Researcher: The target is a thioredoxin family protein from Sulfurimonas, with this sequence: MKFFCKFILLLLTVSSLQAFTWDDYDQFATYMGYERDYNKALAIAKEKNKDLFVLEVSEGCPFCHRLVDTILTKDSVRDYINKKYIKLIINRDTDKNIPKKLMRPFSPVTFIIDAQSGQIIDEVDGWMEEDNYLWHI

The starting design is a 64-residue minibinder: MDELYYKVENYLARRFREAGLGKKDKKAFYELLRKVKEYMKTLSDEEVFEKIDEDIEKAIKKAN

Backbone model:
Amino acid sequence: MKFFCKFILLLLTVSSLQAFTWDDYDQFATYMGYERDYNKALAIAKEKNKDLFVLEVSEGCPFCHRLVDTILTKDSVRDYINKKYIKLIINRDTDKNIPKKLMRPFSPVTFIIDAQSGQIIDEVDGWMEEDNYLWHI
Amino acid sequence: MDELYYKVENYLARRFREAGLGKKDKKAFYELLRKVKEYMKTLSDEEVFEKIDEDIEKAIKKAN
Repeated sequence: MKFFCKFILLLLTVSSLQAFTWDDYDQFATYMGYERDYNKALAIAKEKNKDLFVLEVSEGCPFCHRLVDTILTKDSVRDYINKKYIKLIINRDTDKNIPKKLMRPFSPVTFIIDAQSGQIIDEVDGWMEEDNYLWHI
Repeated sequence: MDELYYKVENYLARRFREAGLGKKDKKAFYELLRKVKEYMKTLSDEEVFEKIDEDIEKAIKKAN
């Protein structure tokens, strides 16, 4: 009985860890399988006959971190995106050669790009809860 | 930003997804969001959900 109580306390203390956060966008991109180069990502999307999912983030962006840490990390959201899209993340502040058409004065922003035409076919501005985000992408 | 709004917006999206409504129904979706904003000016949280739920039912019925 005392060993059982100790195991319960250990499980509770481990399960009481704070909400998950990534160290930075590069860690997120590496772990979650996001491309970092627009032209490469577009070429892969064309080859695989998929649309391109583009997440634009910036430094010092609380809503970007909220989206990345709490929504995009969820298995349900990851699996949905992986099924439909090739994934690209661009950092407005640190990346070079970002296409002008993707530049926005706000972040986060999600673009859906038709890979064959290169046209932006959808834009999702800001942070959203899971069901709302999935409905829009 | 008001956390109630995010919760109601998410609820609306869940209801649309469950009903098979998609991007072709964006006009109806954003019309309902406009109503949410108006309801929030004068109604309690519970009343907002009750009122928008009625509007959602009407929108789903019309679309299907």

Where does it sit?

Modeller: Against a partly helical patch of the target, with aromatic W127, W135 and H136 among acidic D122, E129 and D131. All structures and binding effects here are predictions, so experiments might show something different.

Researcher: Step one changes the binder: Y to L at position 6, N to D at 10 and M to E at 40. In helix 1, Y6 touches target W127, while N10 hydrogen-bonds to the backbone of target D131 and N132. M40, in helix 2, has no stable contact. Is the predicted effect on affinity positive, negative or null?

Modeller: Strongly negative, with no reliable placement. Leucine may cover the tryptophan less well, and aspartate brings negative charge to an acidic patch.

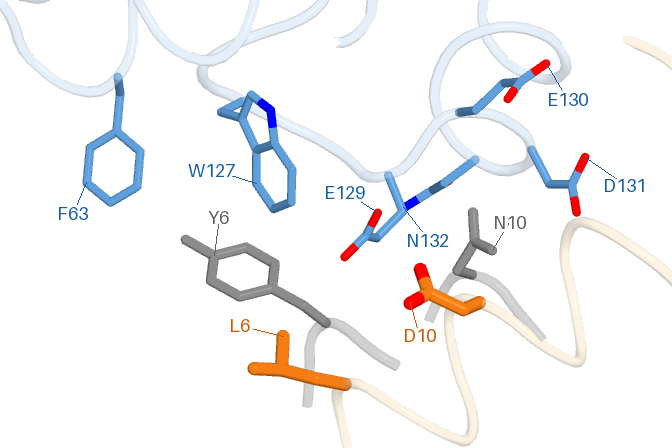
N to D at position 10 and Y to L at 6, with old side chains gray, new ones orange, and target residues, including W127 and D131, blue. Here and below, any dashes link polar atoms that lie close in one sampled model; the text goes by what most predictions agree on, which may be fewer bonds.

Researcher: How does binding look with those changes at 6 and 10 plus K to E at position 58, off the interface in helix 3?

Modeller: Poor; predicted binding deteriorates, and the pose is uncertain. The shared pair is the likely cause.

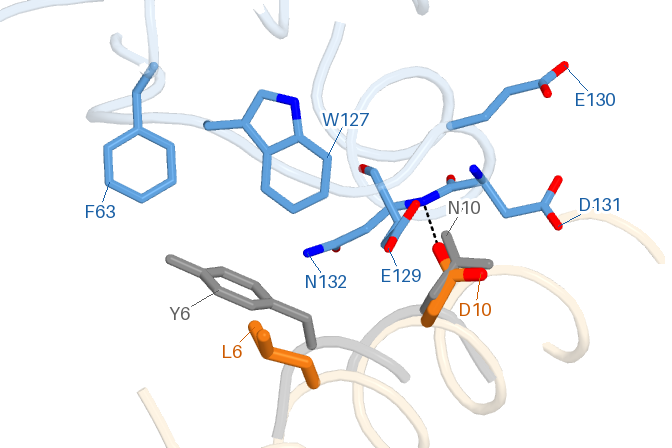
N to D at position 10 and Y to L at 6, near target W127, E129 and D131.

Researcher: Take N to H at position 10, R to Y at 14 and F to I at 29. Besides N10's hydrogen bonds, R14 salt-bridges target D131, and F29 in helix 2 rests against target W135 and H136. Is this a tighter or looser binder than the incumbent, our best design so far?

Modeller: Far looser, by prediction, with no dependable pose. Bulky rings may fit poorly around target D131, and isoleucine offers less surface than phenylalanine.

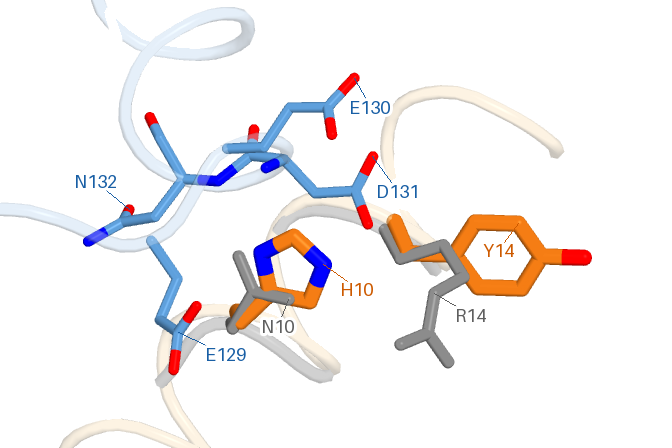
N to H at position 10 and R to Y at 14, overlaid on the earlier pose near target D131 and N132.

Researcher: Now N to H at position 10 comes with F to L at 16 and K to Y at 26. F16 and K26 touch target W135, and K26 pairs with target D122. Is the effect positive, negative or null?

Modeller: Sharply negative in the prediction. No clear arrangement emerges. Tyrosine cannot keep the salt bridge, though any of the three could be responsible.

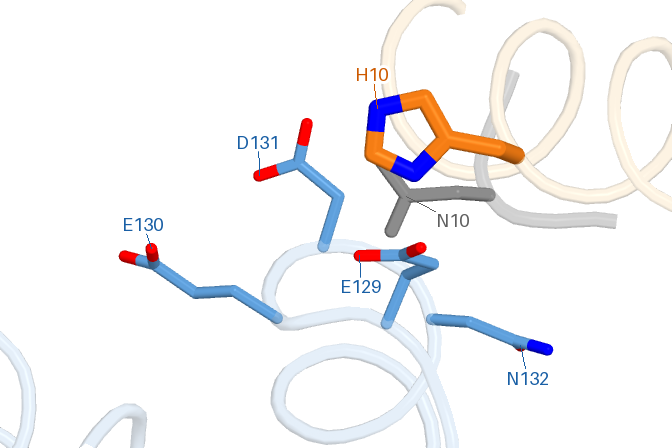
N to H at position 10, beside target E129, D131 and N132.

Researcher: Consider R to I at position 17 and L to D at 21. R17 salt-bridges target D131 and lies against L134 and W135; L21, in a binder loop, hydrogen-bonds through its backbone to target W135. How does that look?

Modeller: Very poor; computed binding falls steeply, and the placement is unresolved. Removing a positive charge and adding a negative one probably suits this acidic site badly.

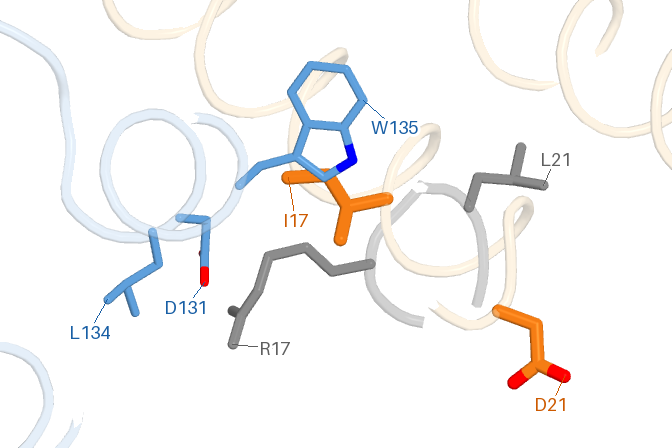
R to I at position 17 and L to D at 21, overlaid on the earlier pose near target D131, L134 and W135.

Researcher: What about Y to D at position 6, N to D at 10 and A to G at 13? Y6 and N10 meet the target as before, and A13 nestles against target N132 and W135. Tighter or looser?

Modeller: Much looser as modelled, without a trustworthy pose. The new acids may be repelled, and glycine may loosen the helix.

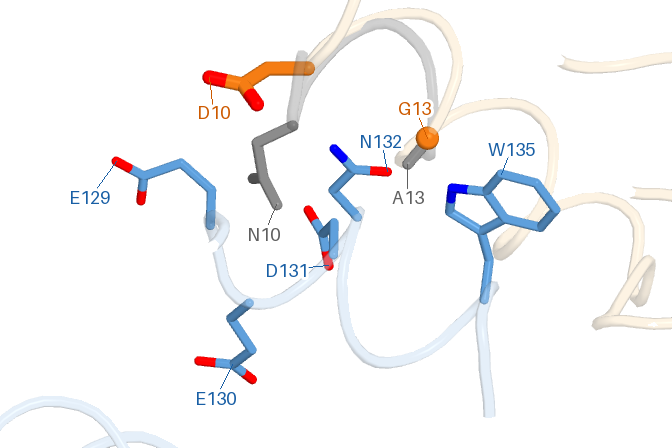
N to D at position 10 and A to G at 13, near target D131, N132 and W135.

Researcher: Next come R to M at position 14, R to K at 17 and K to L at 26. Both arginines pair with target D131, the lysine with target D122. Is the effect on affinity positive, negative or null?

Modeller: Predicted to be heavily negative, with contacts too uncertain to read. Only position 17 stays positively charged, so weaker attraction is plausible.

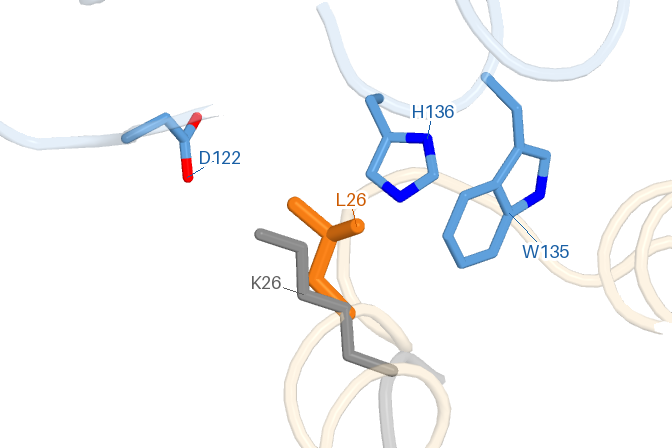
K to L at position 26, near target D122, W135 and H136.

Researcher: How do Y to L at position 6 and N to D at 10 look by themselves, replacing the residues against target W127 and D131?

Modeller: Poor; modelled binding weakens, again without a settled pose. The pair suffices for a loss. By comparison, glutamate at 58 adds no evident harm, whereas glutamate at 40 seems to deepen it, perhaps by disturbing the binder's fold.

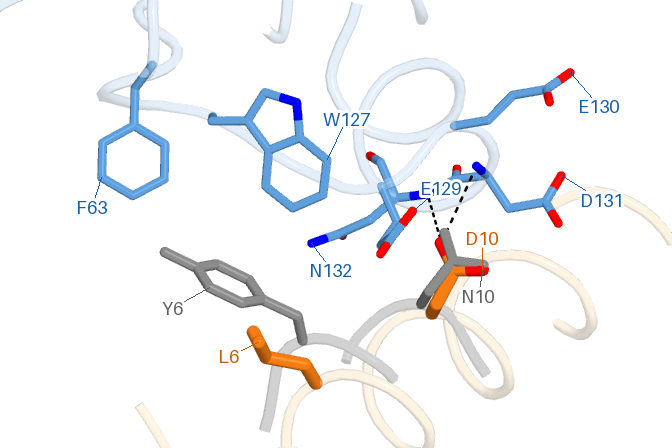
N to D at position 10 and Y to L at 6, with target F63, W127 and D131.

Researcher: This step has L to I at position 12, A to K at 28 and E to D at 57, one per helix, none in steady contact with the target. Tighter or looser than the incumbent?

Modeller: Tighter, by prediction, so this becomes the incumbent. The new residues also stay off the target, leaving the gain unexplained by contacts.

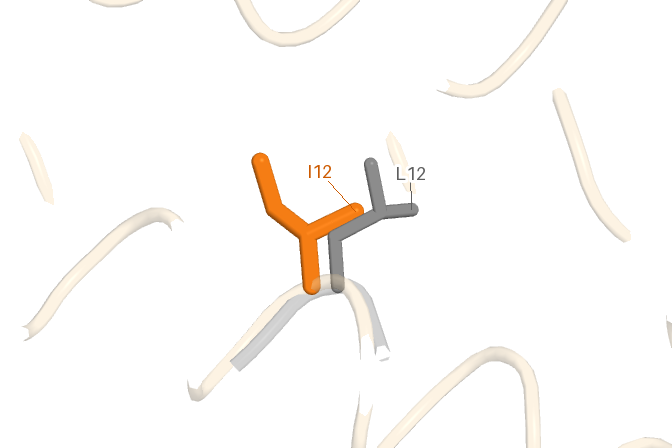
L to I at position 12, with no target residue close enough to draw.

Researcher: On that background, take N to M at position 10 and F to D at 29. N10 now also hydrogen-bonds to the side chain of target D131, and F29 leans on target W135 and H136. Positive, negative or null?

Modeller: Strongly negative for computed affinity, with no convincing placement. Methionine lacks asparagine's hydrogen-bonding amide, and aspartate is probably a poor partner for those rings.

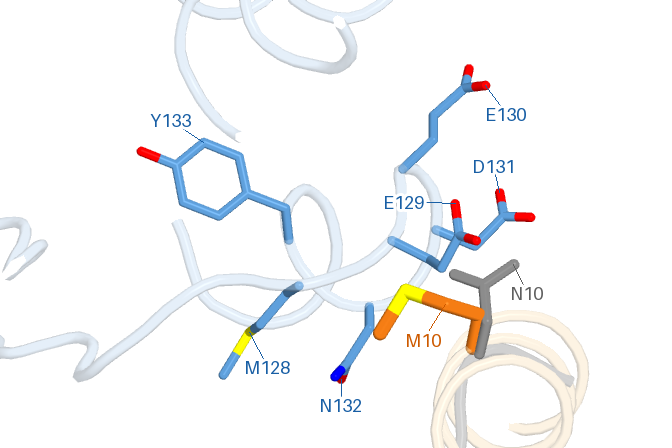
N to M at position 10, overlaid on the earlier pose near target E129, D131 and N132.

Researcher: How does binding look with D to P at position 45, E to K at 54 and A to V at 59, all in helix 3 and off the interface?

Modeller: Promising: predicted binding improves, and all three carry forward. None gains a lasting contact, so any effect through fold or overall charge is conjecture.

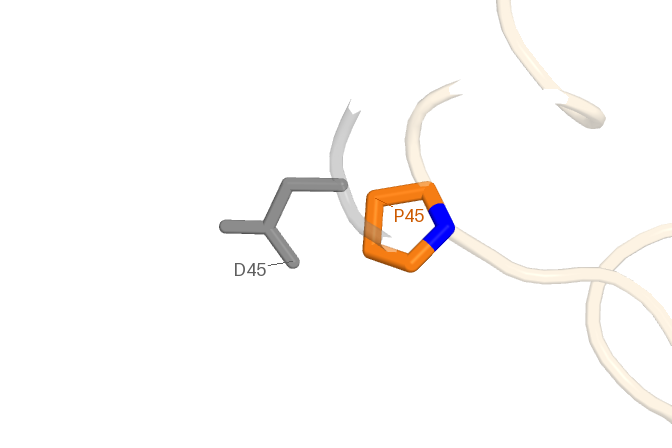
D to P at position 45, with no target residue within drawing range.

Researcher: Suppose Y to L at position 6 accompanies A to G at 13, where the old residues touch target W127, and N132 and W135, respectively. Tighter or looser?

Modeller: Far looser in the prediction, and the pose is doubtful even with N10 intact. Reduced packing, a more flexible helix, or both could account for it.

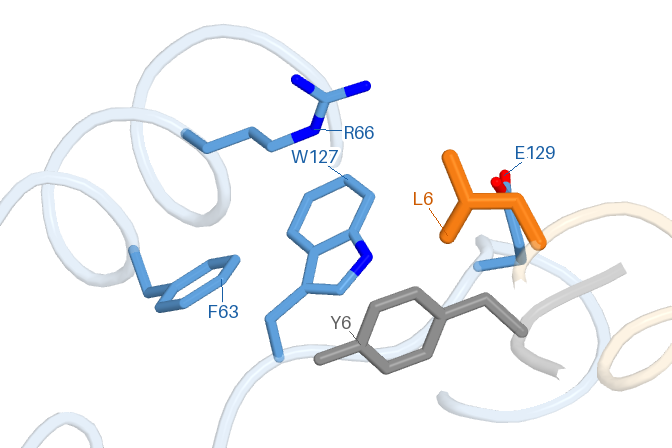
Y to L at position 6, near target F63, R66 and W127.

Researcher: In the binder's loops, take D to Y at position 25 and N to Q at 64. D25 only grazes target W135, and N64 has no regular contact. Is the effect positive, negative or null?

Modeller: Positive for predicted affinity, and both join the incumbent. Neither new residue holds on to the target. Shedding an acid might help, but the contacts offer no explanation.

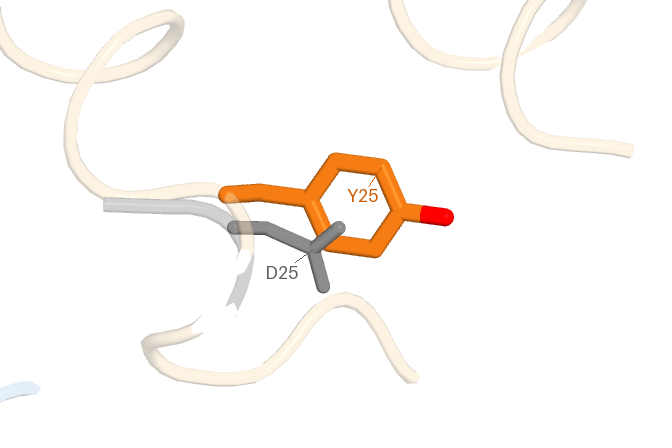
D to Y at position 25, with no target residue near enough to show.

Researcher: How do Y to L at position 6, N to D at 10 and A to G at 13 look together, along the face touching target W127, D131 and W135?

Modeller: Very poor; expected binding drops greatly. L6 loses steady contact, and G13 only brushes the target, although binder K23 gains contact with target I137. D10 keeps the backbone hydrogen bonds but sits close to the like charge of target D131, suggesting repulsion alongside thinner packing.

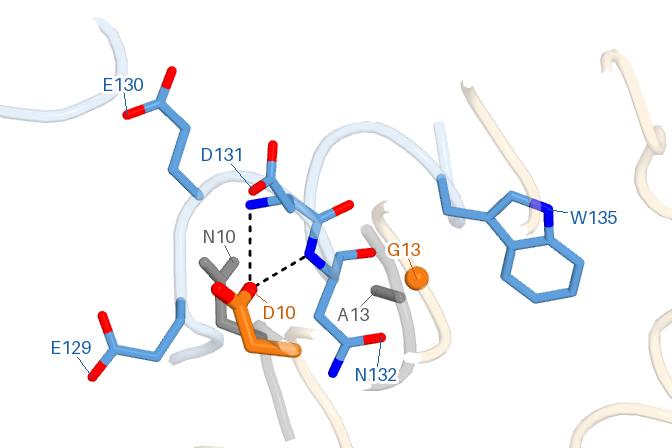
N to D at position 10 and A to G at 13, beside target E129, D131 and W135.

Researcher: Now Y to L at position 6 and A to G at 13 come with Y to D at 30. Y6 and A13 pack as before, and Y30, in helix 2, hydrogen-bonds to target H136. Tighter or looser?

Modeller: Much looser, as computed. L6 does reach target W127 here, but G13 scarcely meets the target and D30 has no stable partner. The salt bridges from binder E3 to target R66 and binder K26 to target D122 also vanish, suggesting a wider shift in fit.

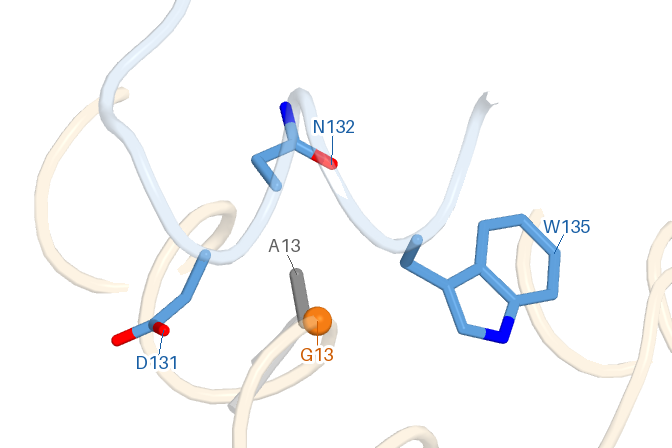
A to G at position 13, near target D131, N132 and W135.

Researcher: Take L to V at position 33 in helix 2, with K to L at 51 and K to R at 61 in helix 3. None steadily touches the target. Positive, negative or null?

Modeller: Positive for modelled binding, making this the incumbent. The replacements form no persistent target contacts either, so the cause is unclear.

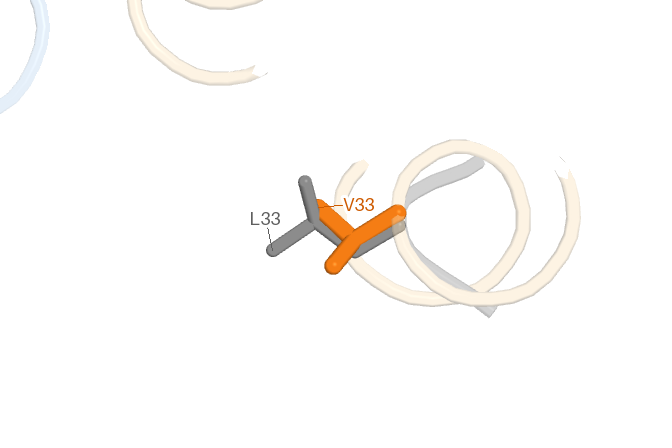
L to V at position 33, with no target residue close enough to appear.

Researcher: Which design is best overall?

Modeller: That one, predicted to bind far better than the start. It carries I12, Y25, K28, V33, P45, L51, K54, D57, V59, R61 and Q64: MDELYYKVENYIARRFREAGLGKKYKKKFYELVRKVKEYMKTLSPEEVFELIDKDIDKVIRKAQ

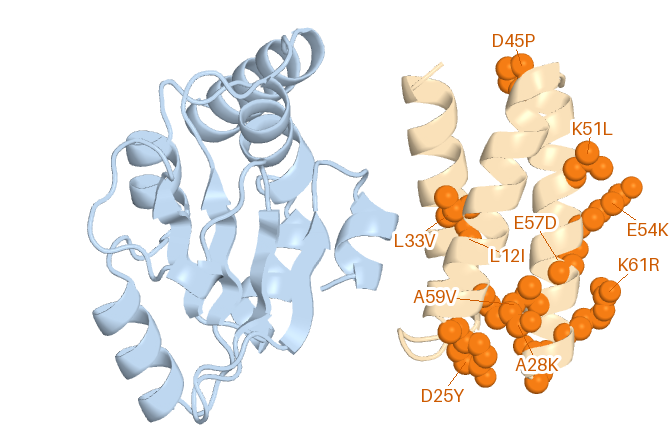
The final complex, with the target pale blue, the binder pale orange and side chains differing from the start as orange spheres.

Researcher: What does this target want from a binder?

Modeller: The predictions favor aromatic side chains against its rings: binder Y6 on target F63 and W127, binder F16 and F29 around target W135, and binder Y30 hydrogen-bonding to target H136. They favor a neutral amide at binder position 10 for the backbone of target D131 and N132, with a compact alanine at 13. They also favor complementary charges: binder R14 and R17 by target D131, binder K23 and K26 by target D122, and binder E3 by target R66.

They disfavor adding acids to this face, trimming its packing residues or removing its positive charges. Every predicted gain leaves those residues in place and comes from outside the steady interface. Because the changes come in groups, the preference at any single position remains an inference.